# A minibinder for a dihydrodipicolinate synthase family protein

The chemical problem at this site was to satisfy strand backbones that needed hydrogen-bond partners, cover nonpolar side chains, and accommodate a helix bearing both acidic and basic groups. The target was a dihydrodipicolinate synthase family protein from Bacillota, possibly one domain of it, and the binder had 70 residues. All structures and outcomes here were predicted rather than measured, and real binding may differ.

Target sequence: MSKNKTFKTIFPAIAVPFNEDYTINEPEFRKYINWIASIDGIDGVVCNGHTGEITALSREERKRVVEIVNEEAGDKLTIVSGVNSESTEDAIEMARDAKEAGANGILLMPPHMWLRFE

Starting binder: RLTAAEFLEAAFDDEEDYEEFAEALRELASDSDFYVLFADEESDDGPEAYAYRFDPDGVEEVDDVTIAGV

Modelled complex:
């Protein structure tokens, strides 16, 4: 009974809408973020994660995603940005980029790329 | 309940890499809390994550966090 998980914090992984010219559709993205922020029980989001897409965002696009989320709902949501790197140096650089853009944290994926099990 | 040092020793194989990343995290957490999440890549039912809050004094595990895909 005491081990039952009754108060979980849910961080949905979010997708980014694009215009036909492959730029971020910022008006639609902002609407989506505001909708997520209105849902009871959601305390944060993960952006720039592995969920859903083959097309990798550029460094500038990943920063822009975080900036938009922060502008729209940074006072309501904890913002976590995904870091998919094979080296410690790259992971540090990506974490700094995320913080500069307004993220409150990072999601390290996958963790065993950190050479722990070699 | 882990110190920052204990957490990062578990995550890294090389002490030099550990110290470099730990210093970066402490810097990022200098004015506000900074979170580091690890995803359980072996879970097929959806991402499960361990979450840690860093501050200048150390690191604390955050209660259960679930990452939900859409």
């Amino acid at each position: 009974m005491s081990k039952n998980k009754t108060f979980k914090t849910i961080f949905p992984a979010i997708a980014v809408p694009f215009n036909e010219d492959y730029t971020i559709n910022e008006p639609e993205f902002r609407k989506y973020i505001n909708w997520i922020a209105s849902i009871d029980g959601i305390d944060g989001v993960v952006c720039n994660g592995h969920t859903g897409e083959i097309t990798a965002l550029s460094r500038e696009e990943r920063k822009r995603v975080v900036e938009i989320v922060n502008e729209e709902a940074g006072d309501k949501l904890t913002i976590v940005s995904g870091v998919n790197s094979e080296s410690t140096e790259d992971a540090i650089e990506m974490a700094r980029d995320a913080k500069e853009a307004g993220a409150n944290g990072i999601l390290l994926m996958p963790p065993h790329m950190w050479l722990r099990f070699e | 309940r882990l110190t920052a040092a204990e957490f990062l020793e578990a995550a890294f194989d090389d002490e030099e890499d550990y110290e470099e990343f730990a210093e970066a995290l402490r810097e990022l957490a200098s004015d506000s809390d900074f979170y580091v999440l690890f995803a359980d890549e072996e879970s097929d039912d959806g991402p499960e994550a361990y979450a840690y809050r860093f501050d200048p004094d150390g690191v604390e595990e955050v209660d259960d966090v679930t990452i939900a895909g859409v």

At the outset, the binder's first strand paired with the target backbone from N104 to L108, and its fourth strand paired with target T9 to A13. Its second helix lay along the target helix spanning T88 to K99. Each round made swaps in the working design, the best binder so far.

Round 1. A11Q, D33P and A68F together probably left the binder holding the target more tightly, and became part of the working design. Binder F68 kept alanine's backbone hydrogen bonds to target F11 and A13 and added packing against I10. Binder Q11 settled against target W114, which alanine had only grazed, while position 33 stayed peripheral. The extra surface covered may explain the gain, though no swap was isolated.

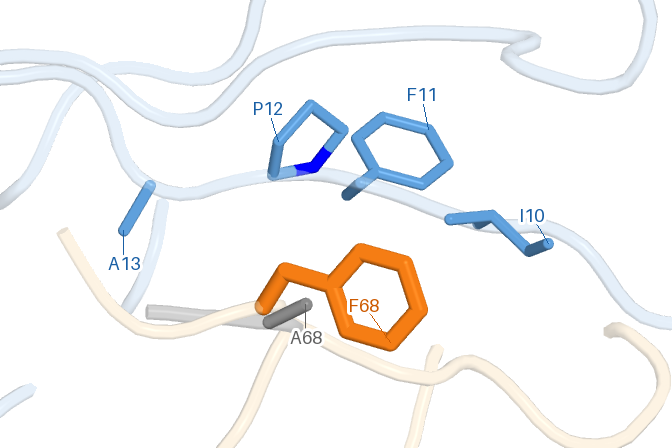
A68F beside target I10, F11 and A13, with the old side chain gray, the new one orange and target residues blue. Dashes in these pictures mark polar contacts in a single prediction; the description keeps to bonds found in a majority of the models.

Round 2. With L28I, L37I and G69N, predicted affinity was essentially unchanged, and the working design stood. Binder I37 preserved leucine's contacts with target V80 and L107 and its strand pairing. Binder I28 still met target A95, R96 and K99, though a backbone hydrogen bond to K99 disappeared, and binder N69 lost glycine's faint contact with target A13. Exchanging leucine for its isomer apparently preserved enough nonpolar surface.

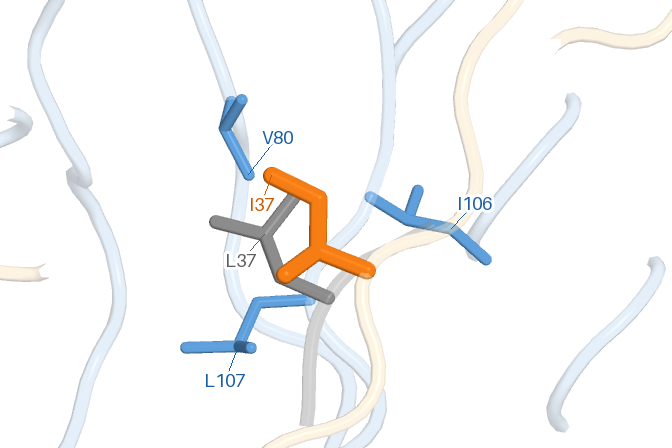
L37I beside target V80, I106 and L107.

Round 3. The binder bearing Q11M, D17L and E20H was predicted to engage the target less tightly than the working design, and was dropped. Binder positions 11, 17 and 20 kept their respective target partners, W114, T88 and I92, while binder F21 lost target I106. Removing two helix carboxylates brought no new partners, but the contacts did little to identify the costly swap.

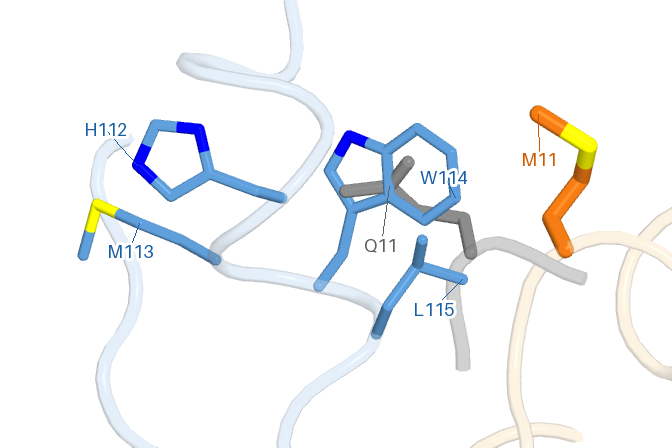
Q11M near target M113 and W114.

Round 4. Computationally, E20D, V65S and F68L bound comparably to the working design, which was retained. The binder shifted, and its shorter D20 only brushed target I92. Binder S65 met target F7 instead of F11, while binder L68 kept target I10 but lost its backbone hydrogen bonds. Binder T66 also lost its bond to target F11. The contacts did not explain why this loosening cost so little.

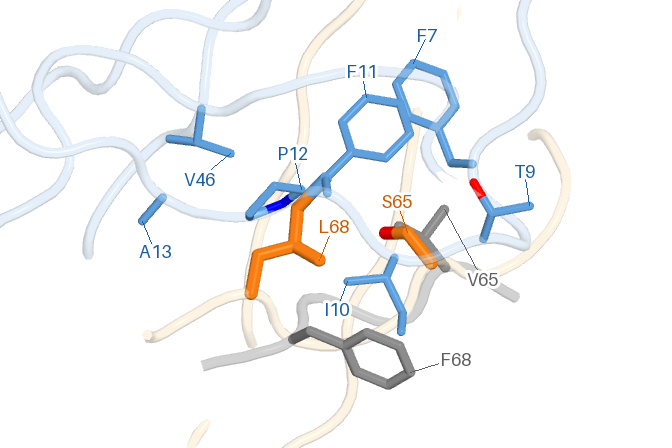
F68L and V65S near target F7, I10 and F11, with the old binder laid onto the new pose.

Round 5. E20R, Y50H and V65S probably left binding just as tight, and were not kept. In a shifted pose, binder R20 formed a salt bridge with target E89, where glutamate had rested against I92. Binder S65 gave up valine's contact with target F11, binder I67 lost target L107, and binder position 50 stayed off the interface. Better charge pairing may have offset poorer nonpolar packing.

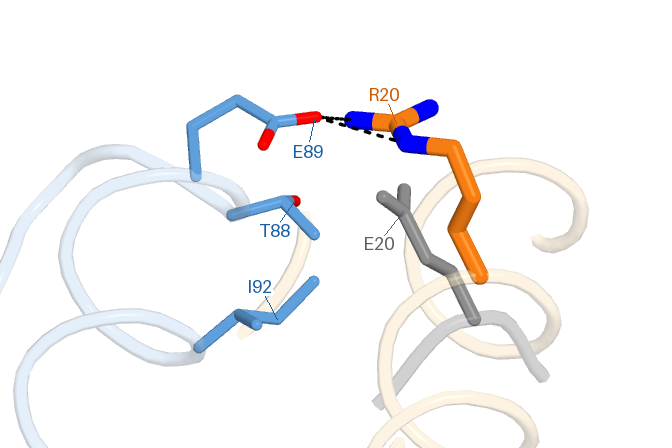
E20R near target T88, E89 and I92.

Round 6. The binder carrying E27P, L37V and F68L showed a loss of predicted affinity and was set aside. Binder V37 and L68 kept their predecessors' partners, but binder I67 lost target L107. Binder P27 no longer reached target R96, which glutamate had grazed. Proline lacks the amide hydrogen a helix needs, and valine offers target V80 and L107 less surface than leucine, so either could have contributed.

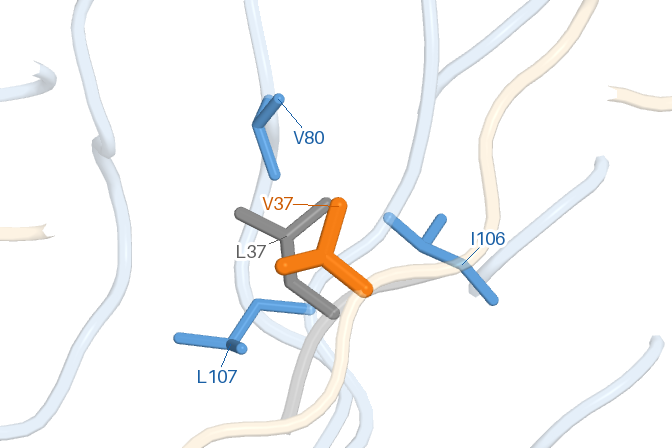
L37V beside target V80, I106 and L107.

Round 7. With F21A, A24M and I67L, the modelled binder engaged the target less tightly, so the working design stayed. Binder A21 touched target W114 in place of the ring's contact with I106, and binder L67 kept target L107 but lost V46. Binder M24 extended alanine's reach from target I92 to A95 and R96, which apparently did not repay the lost nonpolar packing.

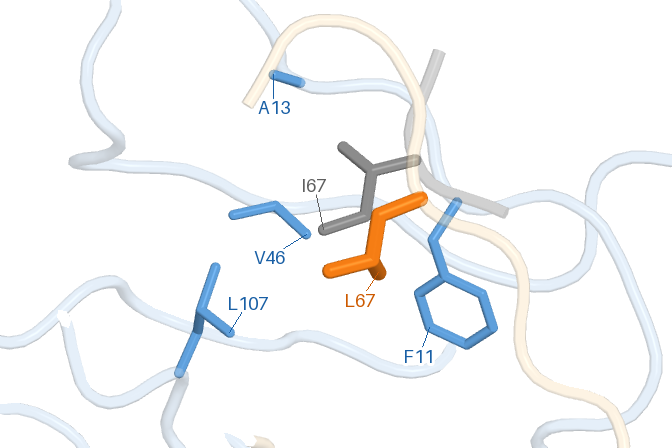
I67L among target F11, A13, V46 and L107.

Round 8. Computationally, L28M, V36P and L37Y bound unfavorably, and were discarded. Binder M28 reproduced leucine's contacts, and binder Y37 kept the strand pairing while adding side-chain contact with target I106. However, the binder moved, and both its P36 and F38 lost target L108. Proline's restricted backbone and tyrosine's bulk may each have fitted this strand poorly.

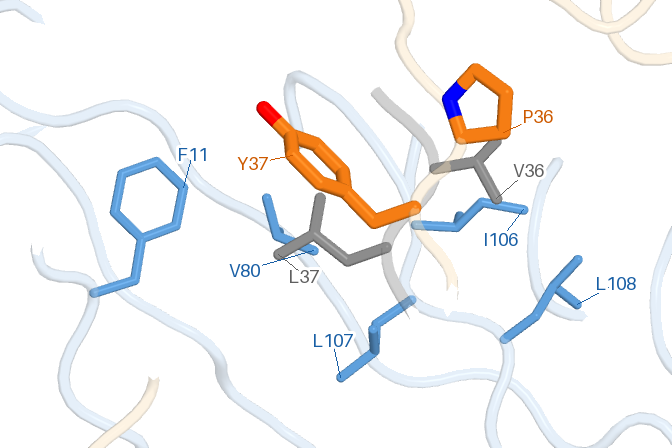
L37Y and V36P near target V80, I106, L107 and L108.

Round 9. L28Y, F34S and Y35R probably left the binder holding far less tightly, and were rejected. No reliable arrangement of the complex emerged, so new contacts could not be read. Previously, binder L28 and F34 had both met target K99, F34 had covered target N104 to I106, and binder Y35 had supplied strand pairing. Enlarging the leucine while removing the neighboring ring may have disrupted this whole corner.

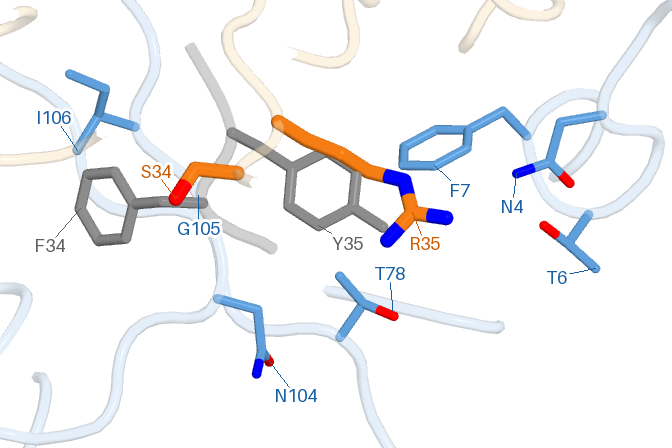
Y35R and F34S near target N104, G105 and I106.

Round 10. The binder with F34Y, E41F and E42D showed no real change in predicted affinity, and the working design remained. Binder Y34 preserved the ring's packing and added hydrogen bonds to the target backbone at A95 and K99, suggesting room for a hydroxyl. Neither binder F41 nor D42 made lasting contact, and binder I67 lost target L107.

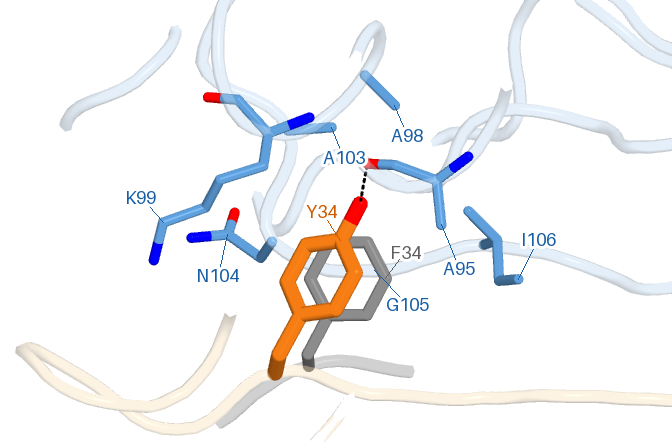
F34Y beside target A95, K99 and N104 to I106.

Round 11. The binder bearing F21Y, L37Q and E42H was expected to engage the target far less tightly, and was dropped. Binder Q37 kept its backbone bonds and its contact with target L107 but lost V80. Binder Y21 met target I92 and M113 instead of I106, while position 42 stayed clear. Polar groups are costly to bury without partners, a plausible liability at both 21 and 37.

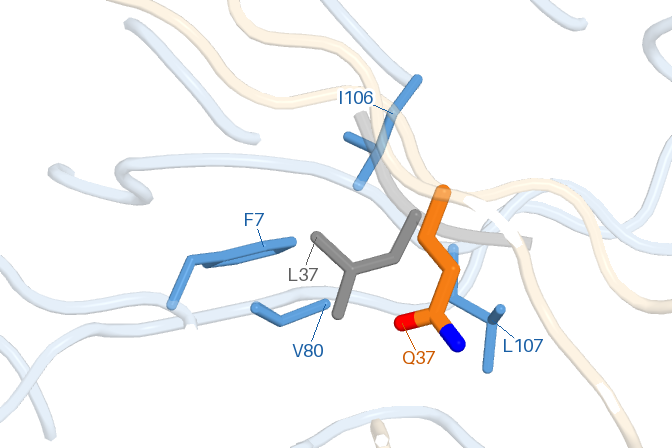
L37Q near target V80, I106 and L107.

Round 12. Computationally, F21Q, F34I and E41M bound less well than the working design, which stood. In an altered pose, binder Q21 left target I106 for T88 and W114, binder I34 only skimmed target K99, N104 and G105, and binder M41 made no lasting contact. Since tyrosine had been tolerated at 34, that position seemed to need a broad ring, although the swap at 21 confounded the comparison.

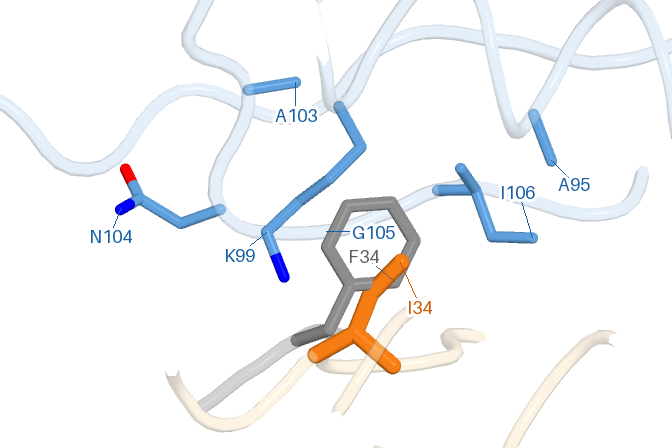
F34I near target K99 and N104 to I106.

Round 13. L28I, P33D and F68L probably left binding about as tight, and were not adopted. Binder L68 matched phenylalanine's contact with target I10 and its backbone bonds, and binder D33 remained marginal beside target N104. Binder I28 again kept its packing but lost the hydrogen bond to target K99. Neither the ring at 68 nor the proline at 33 appeared essential.

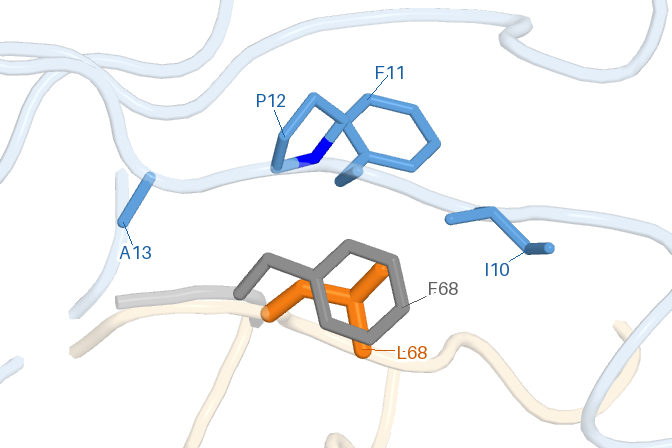
F68L beside target I10, F11 and A13.

Round 14. With E20R, E41R and P47I, the binder showed a gain in predicted affinity and became the working design. Binder R20 again traded target I92 for a salt bridge with E89. As the binder repositioned, its D17 hydrogen-bonded to target T88 and its E27 paired with target R96. Binder I47 newly brushed target M109 and M113, while binder R41 came near the like-charged target K8. The helix's polar contacts may have helped, but E20R had also appeared in a tie and could not take sole credit.

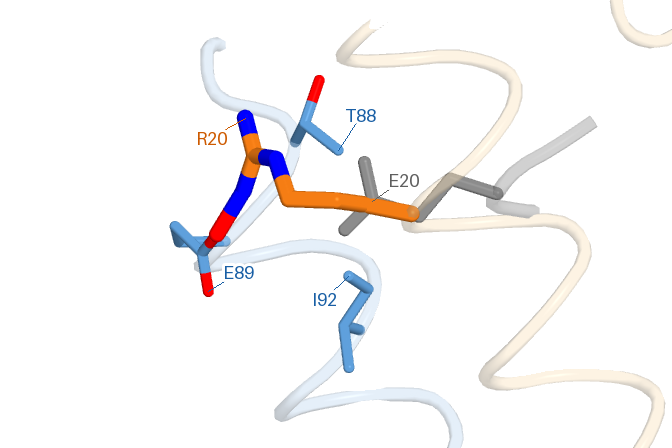
E20R beside target T88, E89 and I92.

Round 15. The binder bearing A5L, F68E and G69N was predicted to engage the target more tightly, and these swaps were carried forward. Binder E68 lay against target I10, presumably through its methylene groups, and kept the backbone bond to F11 but not A13. Binder L5 and N69 had no lasting target partners. Binder F38 gained target P110, while binder F21 lost target A91 and I92, and the bridge to target R96 opened. These changes did not readily explain the gain.

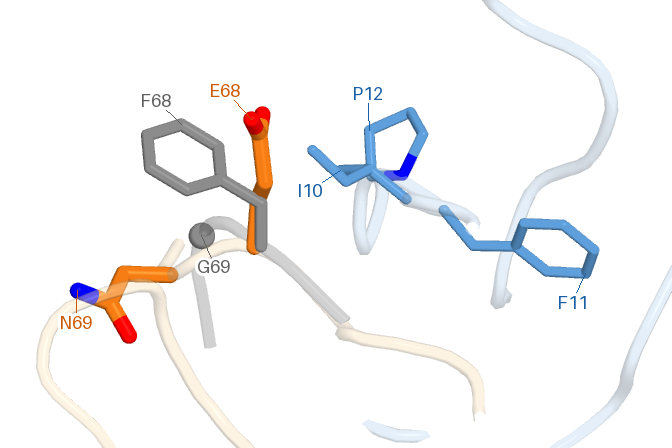
F68E and G69N near target I10, F11 and P12.

Round 16. Computationally, S32R, L37I and E68F bound unfavorably against the new working design, and were discarded. Binder S32 had hydrogen-bonded to target K99; arginine reached the target backbone at A103 but placed positive charge beside that lysine, a likely penalty. Binder I37 kept leucine's partners, and binder F68 restored the bond to target A13, although binder I67 lost its contact there.

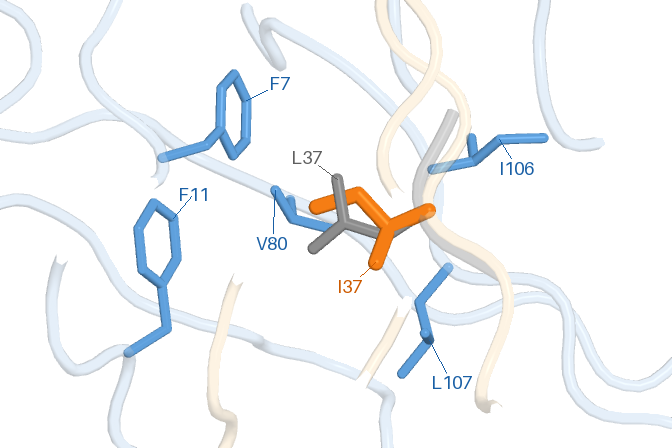
L37I among target F11, V80, I106 and L107.

Round 17. F21T, D31E and S32Q probably left the binder holding far less tightly, and were rejected. Binder F21 had covered target T88, I106 and L108, whereas threonine only grazed T88 and I92. The longer binder E31 and Q32 lost, respectively, the salt bridge and hydrogen bond to target K99. Losing nonpolar and polar anchors together may account for the size of the drop.

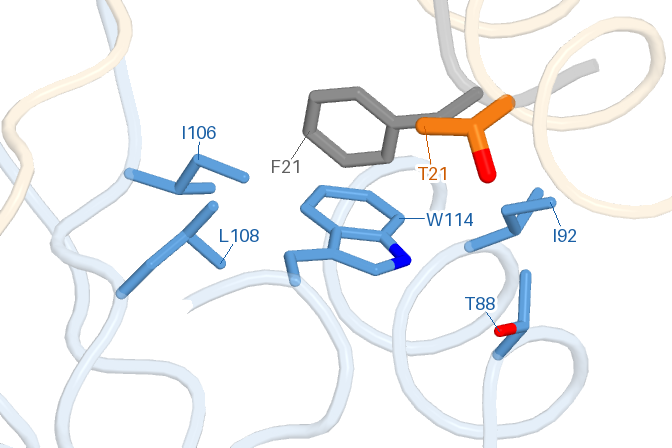
F21T near target T88, I92, I106 and L108.

Round 18. The binder carrying L37I, E68F and V70Q showed a loss of predicted affinity and was not kept. Binder I37 and F68 retained their predecessors' contacts, and binder Q70 stayed peripheral, brushing target A13 and T51. Elsewhere, binder F21, A39 and I67 lost target I106, M113 and A13, respectively. L37I and E68F had now featured in two losses, but their effects could not be separated.

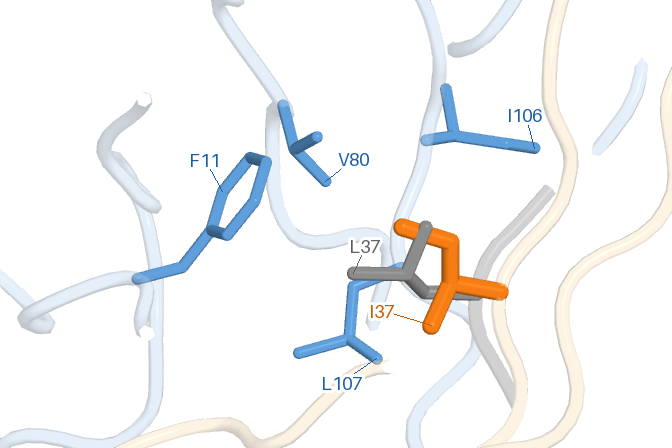
L37I beside target V80, I106 and L107.

The best design overall came from round 15. It carried A5L, A11Q, E20R, D33P, E41R, P47I, A68E and G69N, and was predicted to bind far better than the start, with a confidently modelled interface.

Final binder: RLTALEFLEAQFDDEEDYERFAEALRELASDSPFYVLFADRESDDGIEAYAYRFDPDGVEEVDDVTIENV

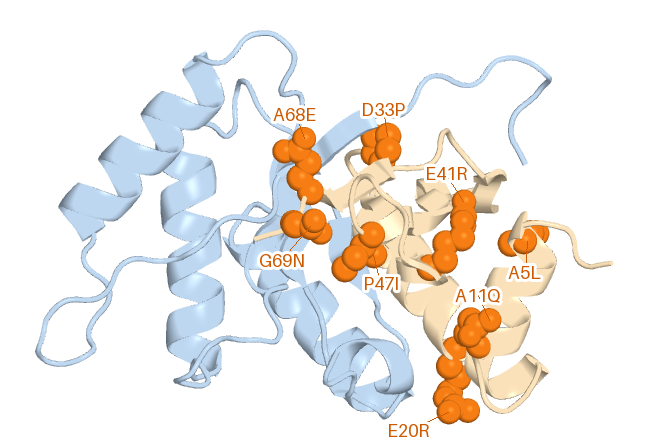
The final complex, with the target pale blue, the binder pale orange and side chains that differ from the start as orange spheres.

For this target, the predictions favored paired strands around a nonpolar center, with binder Y35, L37 and A39 bonded to the target backbone from N104 to L108, and binder T66 and E68 to target T9 and F11. They favored leucine at binder 37 against target V80 and L107, phenylalanine at binder 21 against target I106 and L108, and an aromatic ring at binder 34. Binder V36, F38 and I67 completed the nonpolar surface, and position 28 accepted leucine or isoleucine. Around the rim, the favored design set binder R20 against target E89, binder D17 against target T88, and the short binder D31 and S32 against target K99. Position 68 accepted varied side chains, with glutamate in the best design. Because swaps always came in groups, the cautions are inferences: avoid replacing F21, putting small, polar or bulky residues at 37, removing the ring at 34, inserting proline into the contacting helix or first strand, and placing positive charge beside target K99.